# Editing a nanobody against a TIGR04255 family protein

The target was a TIGR04255 family protein from the Terrabacteria group, possibly a single domain of the full protein. The site considered here comprised one helical face, the loop following it and the neighbouring strands.

Target sequence: MGRTYTHPPIVEAVCEFRLSPETQWDLAIPGLLYETLRDRFPHRESRLLPELGIEQSQEGIRQEIRTSERILFFAEDRRMFIQVGPRLIAVNCLKPYPTWTQFKPIIAQTWQSLINTVVVKGIDRIGLRYINQINLA

Starting nanobody (VHH) sequence: QVQLVESGGGLVQPRGSLRLSCAASGFTFGALLQSWYRQAPGKEREMVSTIIEFIGKPNYSDSVKGRFTISRDNAKNTVYLHMNSLKPEDTAVYYCNANDLFGSPWGQGTQVTVSS

This is the structural model for those sequences.
Amino acid sequence: MGRTYTHPPIVEAVCEFRLSPETQWDLAIPGLLYETLRDRFPHRESRLLPELGIEQSQEGIRQEIRTSERILFFAEDRRMFIQVGPRLIAVNCLKPYPTWTQFKPIIAQTWQSLINTVVVKGIDRIGLRYINQINLA
Amino acid sequence: QVQLVESGGGLVQPRGSLRLSCAASGFTFGALLQSWYRQAPGKEREMVSTIIEFIGKPNYSDSVKGRFTISRDNAKNTVYLHMNSLKPEDTAVYYCNANDLFGSPWGQGTQVTVSS
């Protein structure tokens, strides 16, 4: 007995900017970002999203999954969205994926909105992430 | 392996100028973001300037706006920091950093000292 799922594996295009801890980040920032991005990303939602934590010490490497609150700004088609968390902003697109040429201008707009809103003290990471989930019935 | 090497630091008088270079040894491809940071004695490392390849417009910390210019020469795999109107508070070790899809290498730093 089991349930058959028809959903294909999920792979998404993500460009993430993770800011340094020295960057001042307060509760008003997601709203300020929204005001600059709402024409393209009008729909806001809050989510708790998992995040892999990796810690290295003299005892070795420790992995854990943590959750963090994110505010999501969705485009009308809900394929493309912005994630905003503490000292984090990311541009995401689900299938069908944009070409890199289509994706870059959105990343650029998002980056410009960020640097116009936040005094960035440093960038810990920029990354492209793919989330592969294979659902077997 | 890609390595970053900073150069061009030194001792300079106030209101003087320096040009720092950050050269990649080996191969640097498609770096999304390139940055200069600095760390003064007893202080935390802070970002000074950044440029994202496909955006093209640099960003600067408030403390250096109007005085420093970041630029990139893709043919030489080199990022520059042009520093003008230097002040004693600009004294620090300057580091370059590249951030791309595969890593975030750092250089080992070049000392800039602005005497009075």
């Amino acid at each position: 007995m089991g349930r058959t799922y028809t959903h294909p594996p999920i792979v998404e295009a993500v460009c993430e900017f993770r800011l340094s801890p020295e960057t001042q980040w307060d509760l008003a920032i997601p709203g300020l970002l929204y005001e600059t991005l709402r024409d393209r990303f009008p729909h806001r939602e809050s989510r708790l999203l998992p995040e892999l934590g990796i810690e290295q010490s003299q005892e070795g490497i420790r992995q854990e999954i943590r959750t963090s609150e994110r505010i999501l700004f969705f485009a009308e088609d809900r394929r493309m969205f912005i994630q905003v968390g503490p000292r984090l902003i990311a541009v995401n697109c689900l299938k069908p994926y944009p070409t890199w040429t289509q994706f870059k201008p959105i990343i650029a707009q998002t980056w410009q909105s960020l640097i116009n809103t936040v005094v960035v003290k440093g960038i810990d990471r920029i990354g492209l992430r793919y989330i592969n989930q294979i659902n077997l019935a | 392996q890609v390595q970053l090497v900073e150069s061009g630091g030194g001792l300079v008088q106030p209101r003087g100028s320096l040009r720092l270079s950050c050269a990649a040894s080996g191969f640097t491809f498609g770096a999304l973001l390139q940055s200069w940071y600095r760390q003064a004695p007893g202080k935390e490392r802070e970002m000074v300037s950044t440029i994202i390849e496909f955006i093209g417009k640099p960003n600067y910390s408030d403390s250096v706006k109007g005085r420093f210019t970041i630029s990139r020469d893709n043919a030489k795999n080199t990022v520059y920091l042009h520093m003008n109107s230097l002040k004693p508070e600009d004294t620090a070790v300057y580091y370059c950093n590249a951030n791309d899809l595969f890593g975030s290498p750092w250089g080992q730093g070049t000392q800039v000292t602005v005497s009075s």

On the target, the helical part of the site ran from W100 to I115 and the loop from V118 to I123, while strands supplied C15, F17, D124, R125, I126 and L128. Numbering is sequential along each chain and follows no antibody scheme. Every structure and outcome below was computed, and none rests on a binding measurement.

Each mutant was built from and compared with the best design so far, called the template. The first template was the starting nanobody, which could not be placed reliably on the target.

## T50Y, F54M and I55K

The predicted interaction with the target suffered when T50Y, F54M and I55K were combined in CDR2. The edits added one aromatic ring, removed another and introduced a positive charge. Neither design had a dependable pose, so contacts could not explain the result, and the edits were dropped.

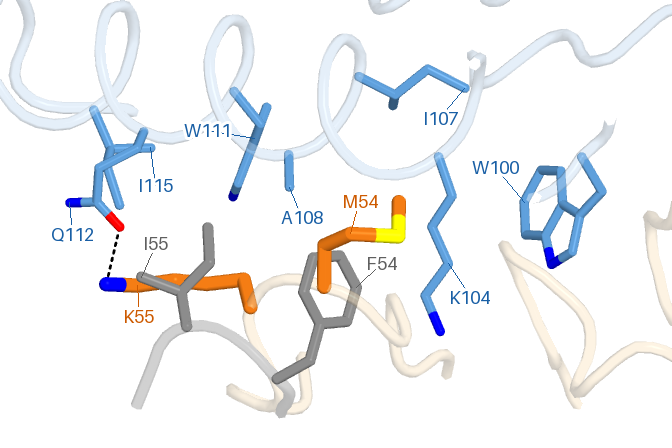
F54M and I55K are shown near target W100, I107 and W111, with old side chains in gray, new ones in orange and target residues in blue. Only one of the repeated predictions is pictured each time, with dashes for its possible hydrogen bonds; the text goes by what most predictions agree on, which may be fewer bonds.

## I55V

With I55V installed, the nanobody was predicted to be a roughly equivalent binder. Valine shortened this CDR2 side chain by one carbon while keeping it branched and hydrophobic. The pose remained uncertain, and the template was retained.

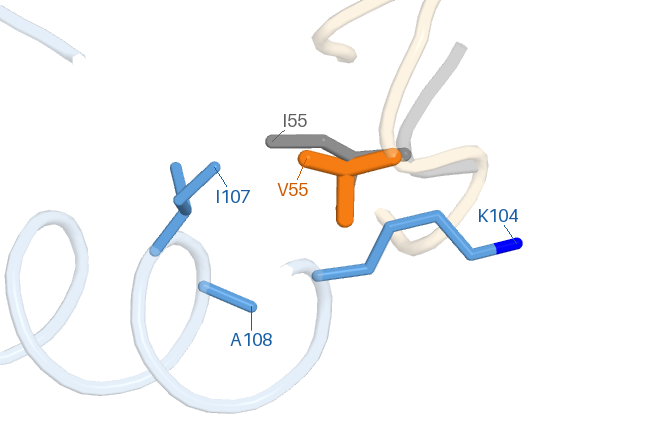
I55V is shown near target K104, I107 and A108, with the old binder overlaid on the new pose.

## L32F, N59R and L101F

The combination of L32F, N59R and L101F was computed to destabilize binding. It placed aromatic rings in CDR1 and CDR3 and a positive charge in CDR2. No trustworthy interface emerged, no single edit could be blamed, and none was kept.

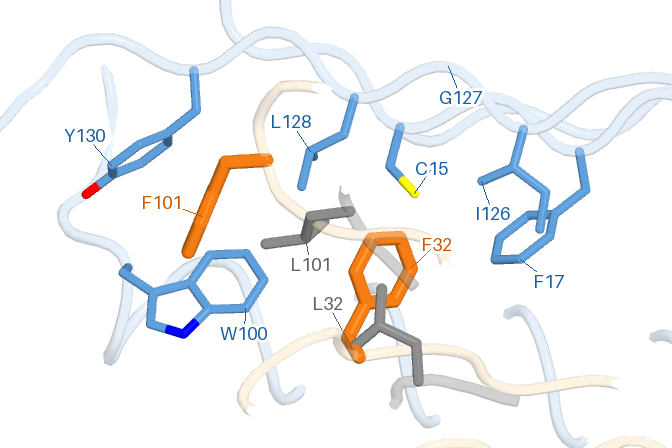
L32F and L101F are shown with target residues including F17, W100, I126 and L128.

## I52Y

The modelled interaction between the target and the I52Y mutant suffered. A bulky phenol replaced an aliphatic side chain in CDR2, but with both poses unresolved, the cause was unclear. The template kept I52.

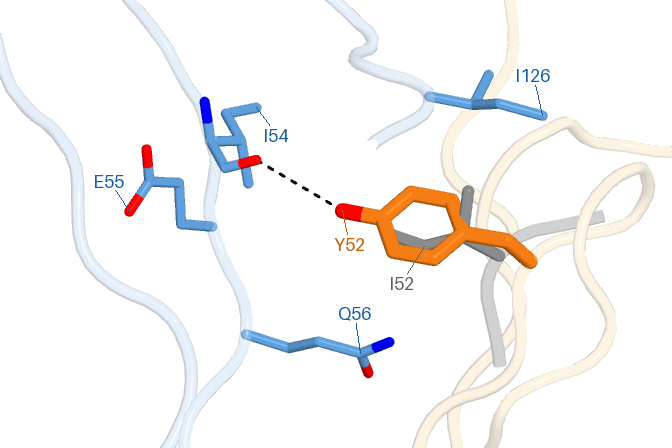
I52Y is shown near target I54, E55, Q56 and I126, with the old binder overlaid on the new pose.

## I55M, K57N and L101R

With I55M, K57N and L101R installed, the nanobody was expected to be an inferior binder. CDR2 gained a flexible methionine and lost a positive charge, while CDR3 acquired one. The placement was too doubtful to interpret, and the mutant was set aside.

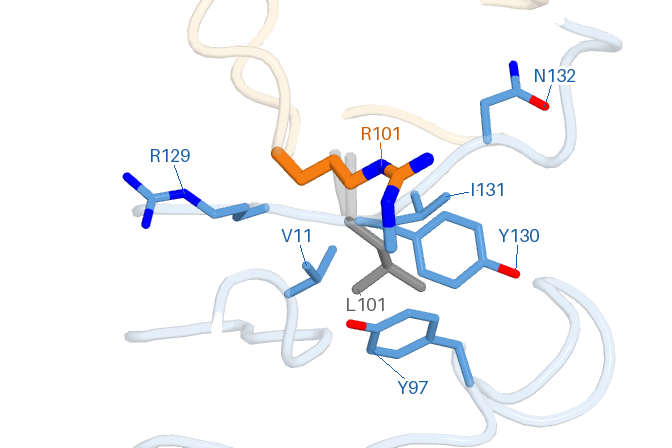
L101R is shown near target Y97, R129 and Y130, with the old binder superposed on the new pose.

## L33R, I55L and S104Q

For L33R, I55L and S104Q together, the predicted effect on binding was destabilizing. The edits put a charge in CDR1, shifted a side-chain branch in CDR2 and lengthened a polar residue in CDR3. No reliable contacts distinguished their effects, and the template stood.

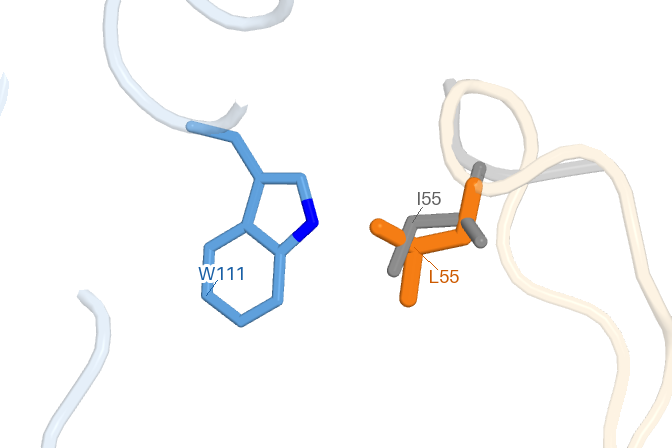
I55L is shown beside target W111, with the old binder superposed on the new pose.

## L33Y, F54Q and K57S

The computed interaction weakened in the mutant carrying L33Y, F54Q and K57S. CDR1 gained a ring, while CDR2 exchanged a ring and a charge for neutral polar groups. The binding mode was again undefined, and these edits were discarded.

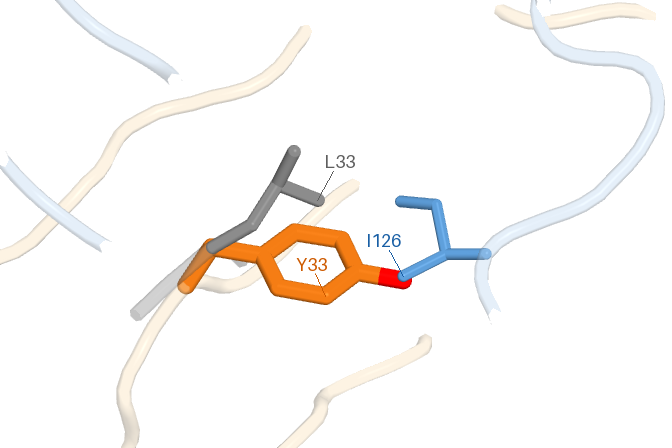
L33Y is shown beside target I126, with the old binder overlaid on the new pose.

## G56D

With G56D installed, the nanobody was predicted to be a superior binder, and it became the template. The complex now had a credible pose, although binder D56 in CDR2 made no persistent contact with the target. The benefit was therefore presumably indirect. Glycine permits many backbone conformations, and replacing it may have restricted the loop to a shape that suited the site.

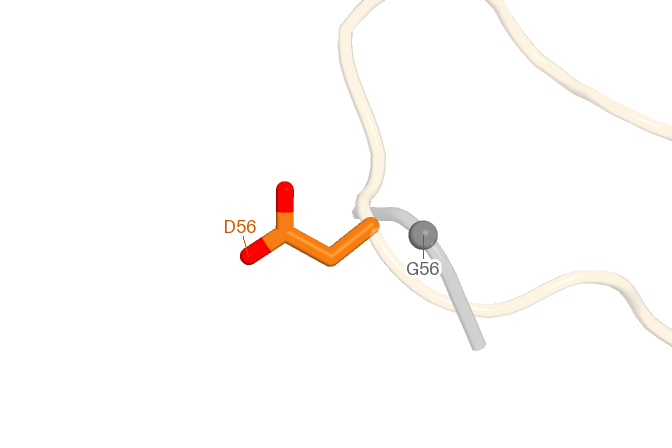
G56D is shown with no target residue close enough to be drawn.

## K57I

The K57I edit was computed to stabilize binding and was carried forward with G56D. The CDR2 lysine had lacked a stable partner, whereas isoleucine lay against target A108, W111 and Q112, and its backbone formed a hydrogen bond to W111. A compact hydrophobic side chain plausibly suited the surface formed by a small alanine and a broad indole.

Elsewhere, binder I55 gained contact with target I107, and binder N99 gained a hydrogen bond to the backbone of target D124. Binder M47 exchanged a backbone hydrogen bond with target K121 for packing against that residue.

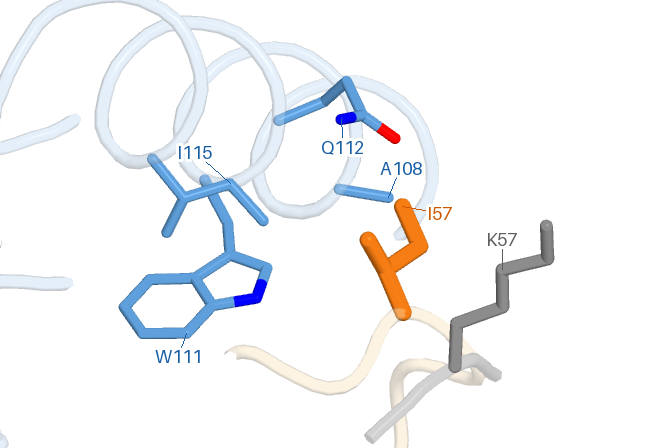
K57I is shown with target A108, W111, Q112 and I115.

## A31P, L32Y and N99I

The predicted interaction was essentially unaffected by A31P, L32Y and N99I, which were not adopted. In CDR1, position 31 still had no lasting contact, and Y32 rested on target I126 as leucine had. In CDR3, N99 had touched target R125 and I126 and hydrogen-bonded to the backbone of D124 and I126, whereas I99 leaned on target I123.

Binder F54 gained target I126 but lost K104, binder N59 left target W111, and binder Y37 lost its hydrogen bond to the target I123 backbone. Gains and losses may have cancelled.

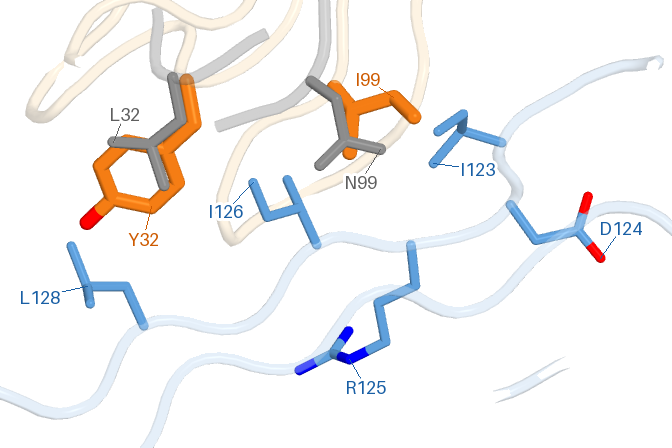
N99I and L32Y are shown with target I123, D124, R125, I126 and L128.

## F102S

With F102S installed, the nanobody was modelled as a comparable binder, and the template was unchanged. Neither phenylalanine nor serine at this CDR3 position engaged the target consistently, which probably explained why removing the ring mattered so little.

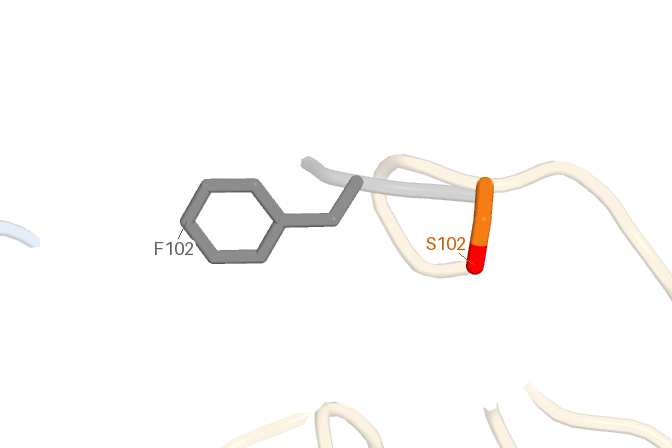
F102S is shown with the old binder overlaid on the new pose and no target residue near enough to draw.

## F54M, I55G and I57V

The combination of F54M, I55G and I57V was predicted to be strongly destabilizing for binding and was rejected. In the template, F54 lay against target W100, K104, I107 and L128, binder I55 against target I107, A108 and W111, and binder I57 against target A108, W111 and Q112. The mutant could no longer be positioned with confidence. Each edit reduced hydrophobic bulk in CDR2, which likely undermined its fit on the helix, although the individual contributions were not separable.

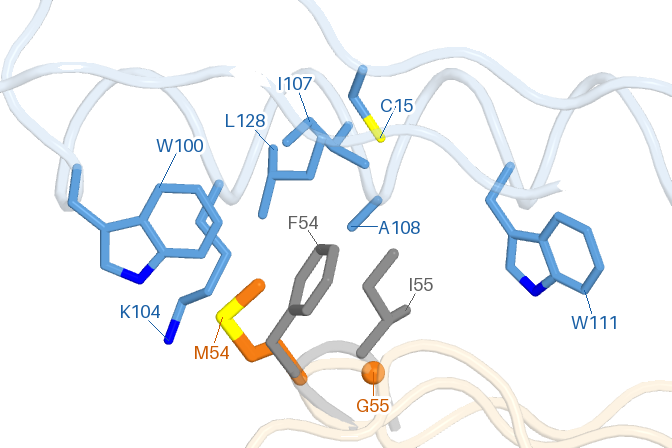
F54M and I55G are shown near target W100, I107, W111 and L128, with the mutant overlaid on the template's pose.

## I52Y in the G56D, K57I background

The computed interaction suffered severely when I52Y was made in this template, and isoleucine was retained. Binder I52 had nestled among target F17, W111 and I126, where helix and strands met. With tyrosine, no reliable pose remained. Its long ring and polar hydroxyl were probably a poor match for this hydrophobic junction.

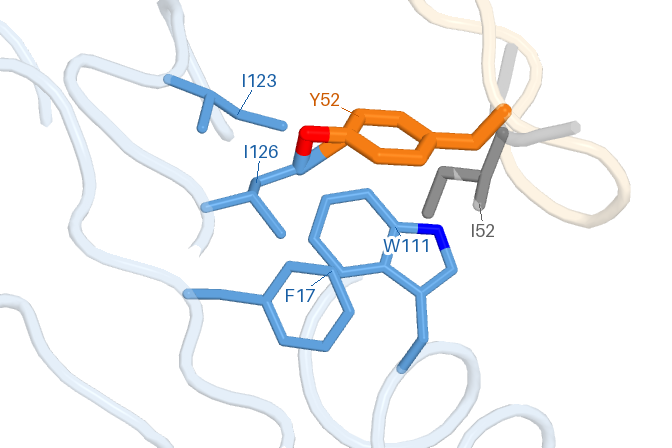
I52Y is shown with target F17, W111, I123 and I126.

## L101D

With L101D installed, the nanobody was expected to be a superior binder, and the edit joined G56D and K57I in the template. The CDR3 leucine had made no sustained contact, whereas aspartate formed a salt bridge with target R125. The gain plausibly came from exchanging an unused hydrophobic group for a charge complementary to this strand residue.

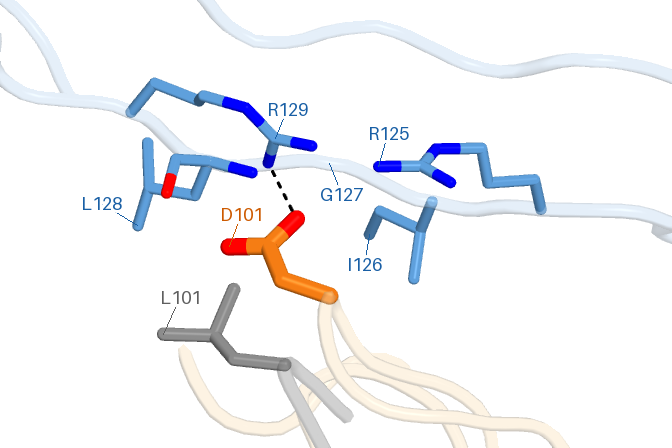
L101D is shown with the target segment from R125 to R129.

## N99I

On its own, N99I was computed to be about neutral for binding and was not kept. Asparagine had hydrogen-bonded to the backbone of target D124 and I126 and touched R125 and I126. Isoleucine instead made nonpolar contact with target I123 and I126, while binder L32 lost target L128. Hydrophobic packing apparently compensated for the lost polar bonds, consistent with the earlier mutant containing N99I.

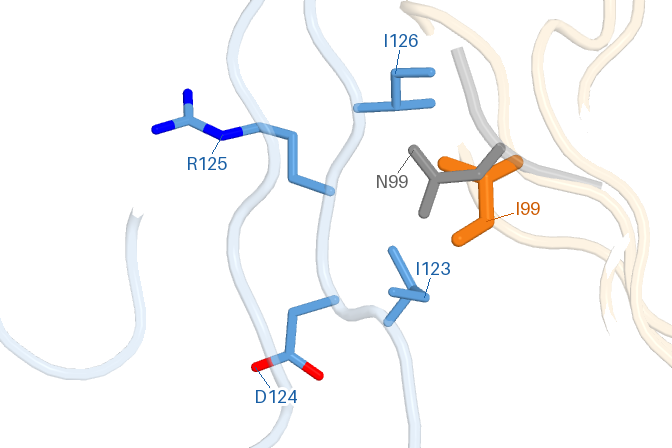
N99I is shown with target I123, D124, R125 and I126.

## F54L

The predicted interaction between the target and the F54L mutant suffered greatly, so F54 stayed. The phenyl ring had spanned target W100, K104, I107 and L128, but leucine reached only W100. Binder I55 picked up target K104, and binder N59 lost target W111. Because leucine is also hydrophobic, the result suggested that the ring's size and flat shape were needed to bridge helix and strand.

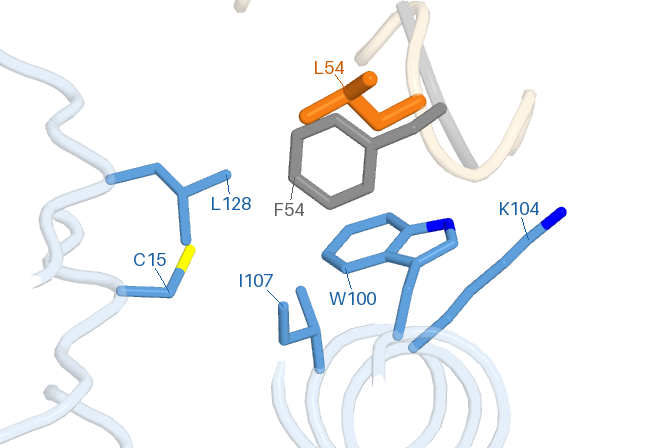
F54L is shown with target C15, W100, K104, I107 and L128.

## L33S, E53I and N59Y

With L33S, E53I and N59Y installed, the nanobody was modelled as a superior binder and became the template. In CDR2, N59 had touched target W111 and I115, whereas Y59 covered I115 and V120 and hydrogen-bonded to the V120 backbone. Binder position 53 had no stable contact before or after. In CDR1, L33 had rested on target I123 and I126, but S33 only grazed I126.

Binder T50 gained target I123, and binder F54 traded target K104 for C15. Binder I57 lost target Q112 and its backbone hydrogen bond to W111. Tyrosine, able both to pack and to hydrogen-bond, was a plausible source of the improvement, but no mutant isolated it.

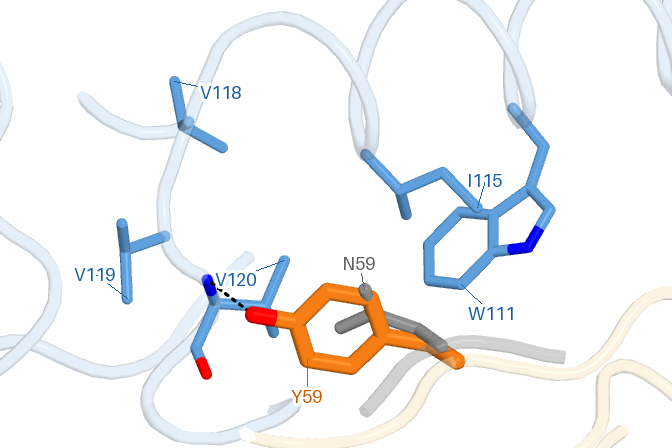
N59Y is shown with target W111, I115, V118, V119 and V120.

## I55L

For I55L, the predicted effect on binding was approximately neutral, and the template kept I55. Leucine met target I107, A108 and W111 just as isoleucine had, although binder F54 lost target C15. This patch of helix seemed to accept either branching pattern.

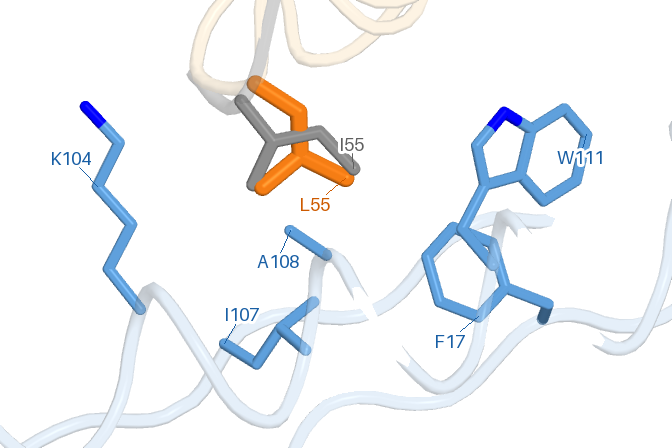
I55L is shown with target F17, K104, I107, A108 and W111.

## The final design and the target's preferences

The best design carried L33S, E53I, G56D, K57I, N59Y and L101D. It was predicted to bind far better than the starting nanobody, with a confidently modelled interface.

Final sequence: QVQLVESGGGLVQPRGSLRLSCAASGFTFGALSQSWYRQAPGKEREMVSTIIIFIDIPYYSDSVKGRFTISRDNAKNTVYLHMNSLKPEDTAVYYCNANDDFGSPWGQGTQVTVSS

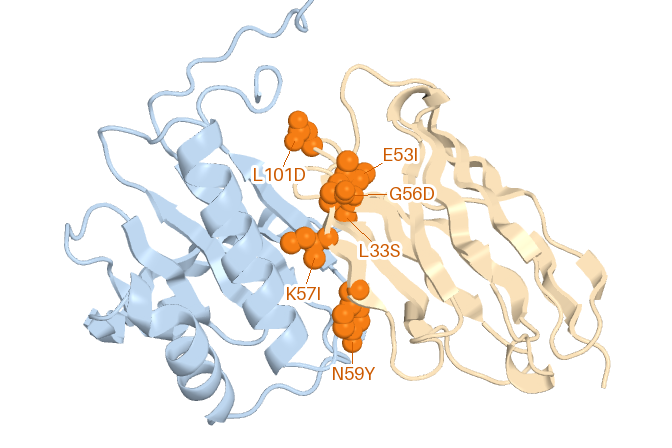
The whole final complex is shown with the target in pale blue, the binder in pale orange and side chains that differ from the start as orange spheres.

The predictions favored a largely hydrophobic CDR2 spread across the helix and adjacent strands. They preferred a compact aliphatic residue at binder position 52, against target F17 and W111, and an aromatic ring at 54, among target C15, W100, I107 and L128. Isoleucine or leucine at binder position 55 and isoleucine at 57 covered the helix around target A108 and W111. Binder Y59 extended the interface to target V120, though it was tested only alongside other edits.

Around this core, binder T50 met target W111 and I123, and binder L32 met target I126 and L128. Framework residues Y37 and M47 held the target loop, with Y37 hydrogen-bonded to the I123 backbone. The models also favored aspartate over glycine at binder position 56, perhaps for loop shape, and aspartate at 101 near target R125, although that salt bridge was not among the final model's main contacts. Binder positions 99 and 102 tolerated the replacements tried.

The changes to avoid, according to the predictions, were tyrosine at binder position 52, loss of the ring at 54, and trimming 54, 55 and 57 together.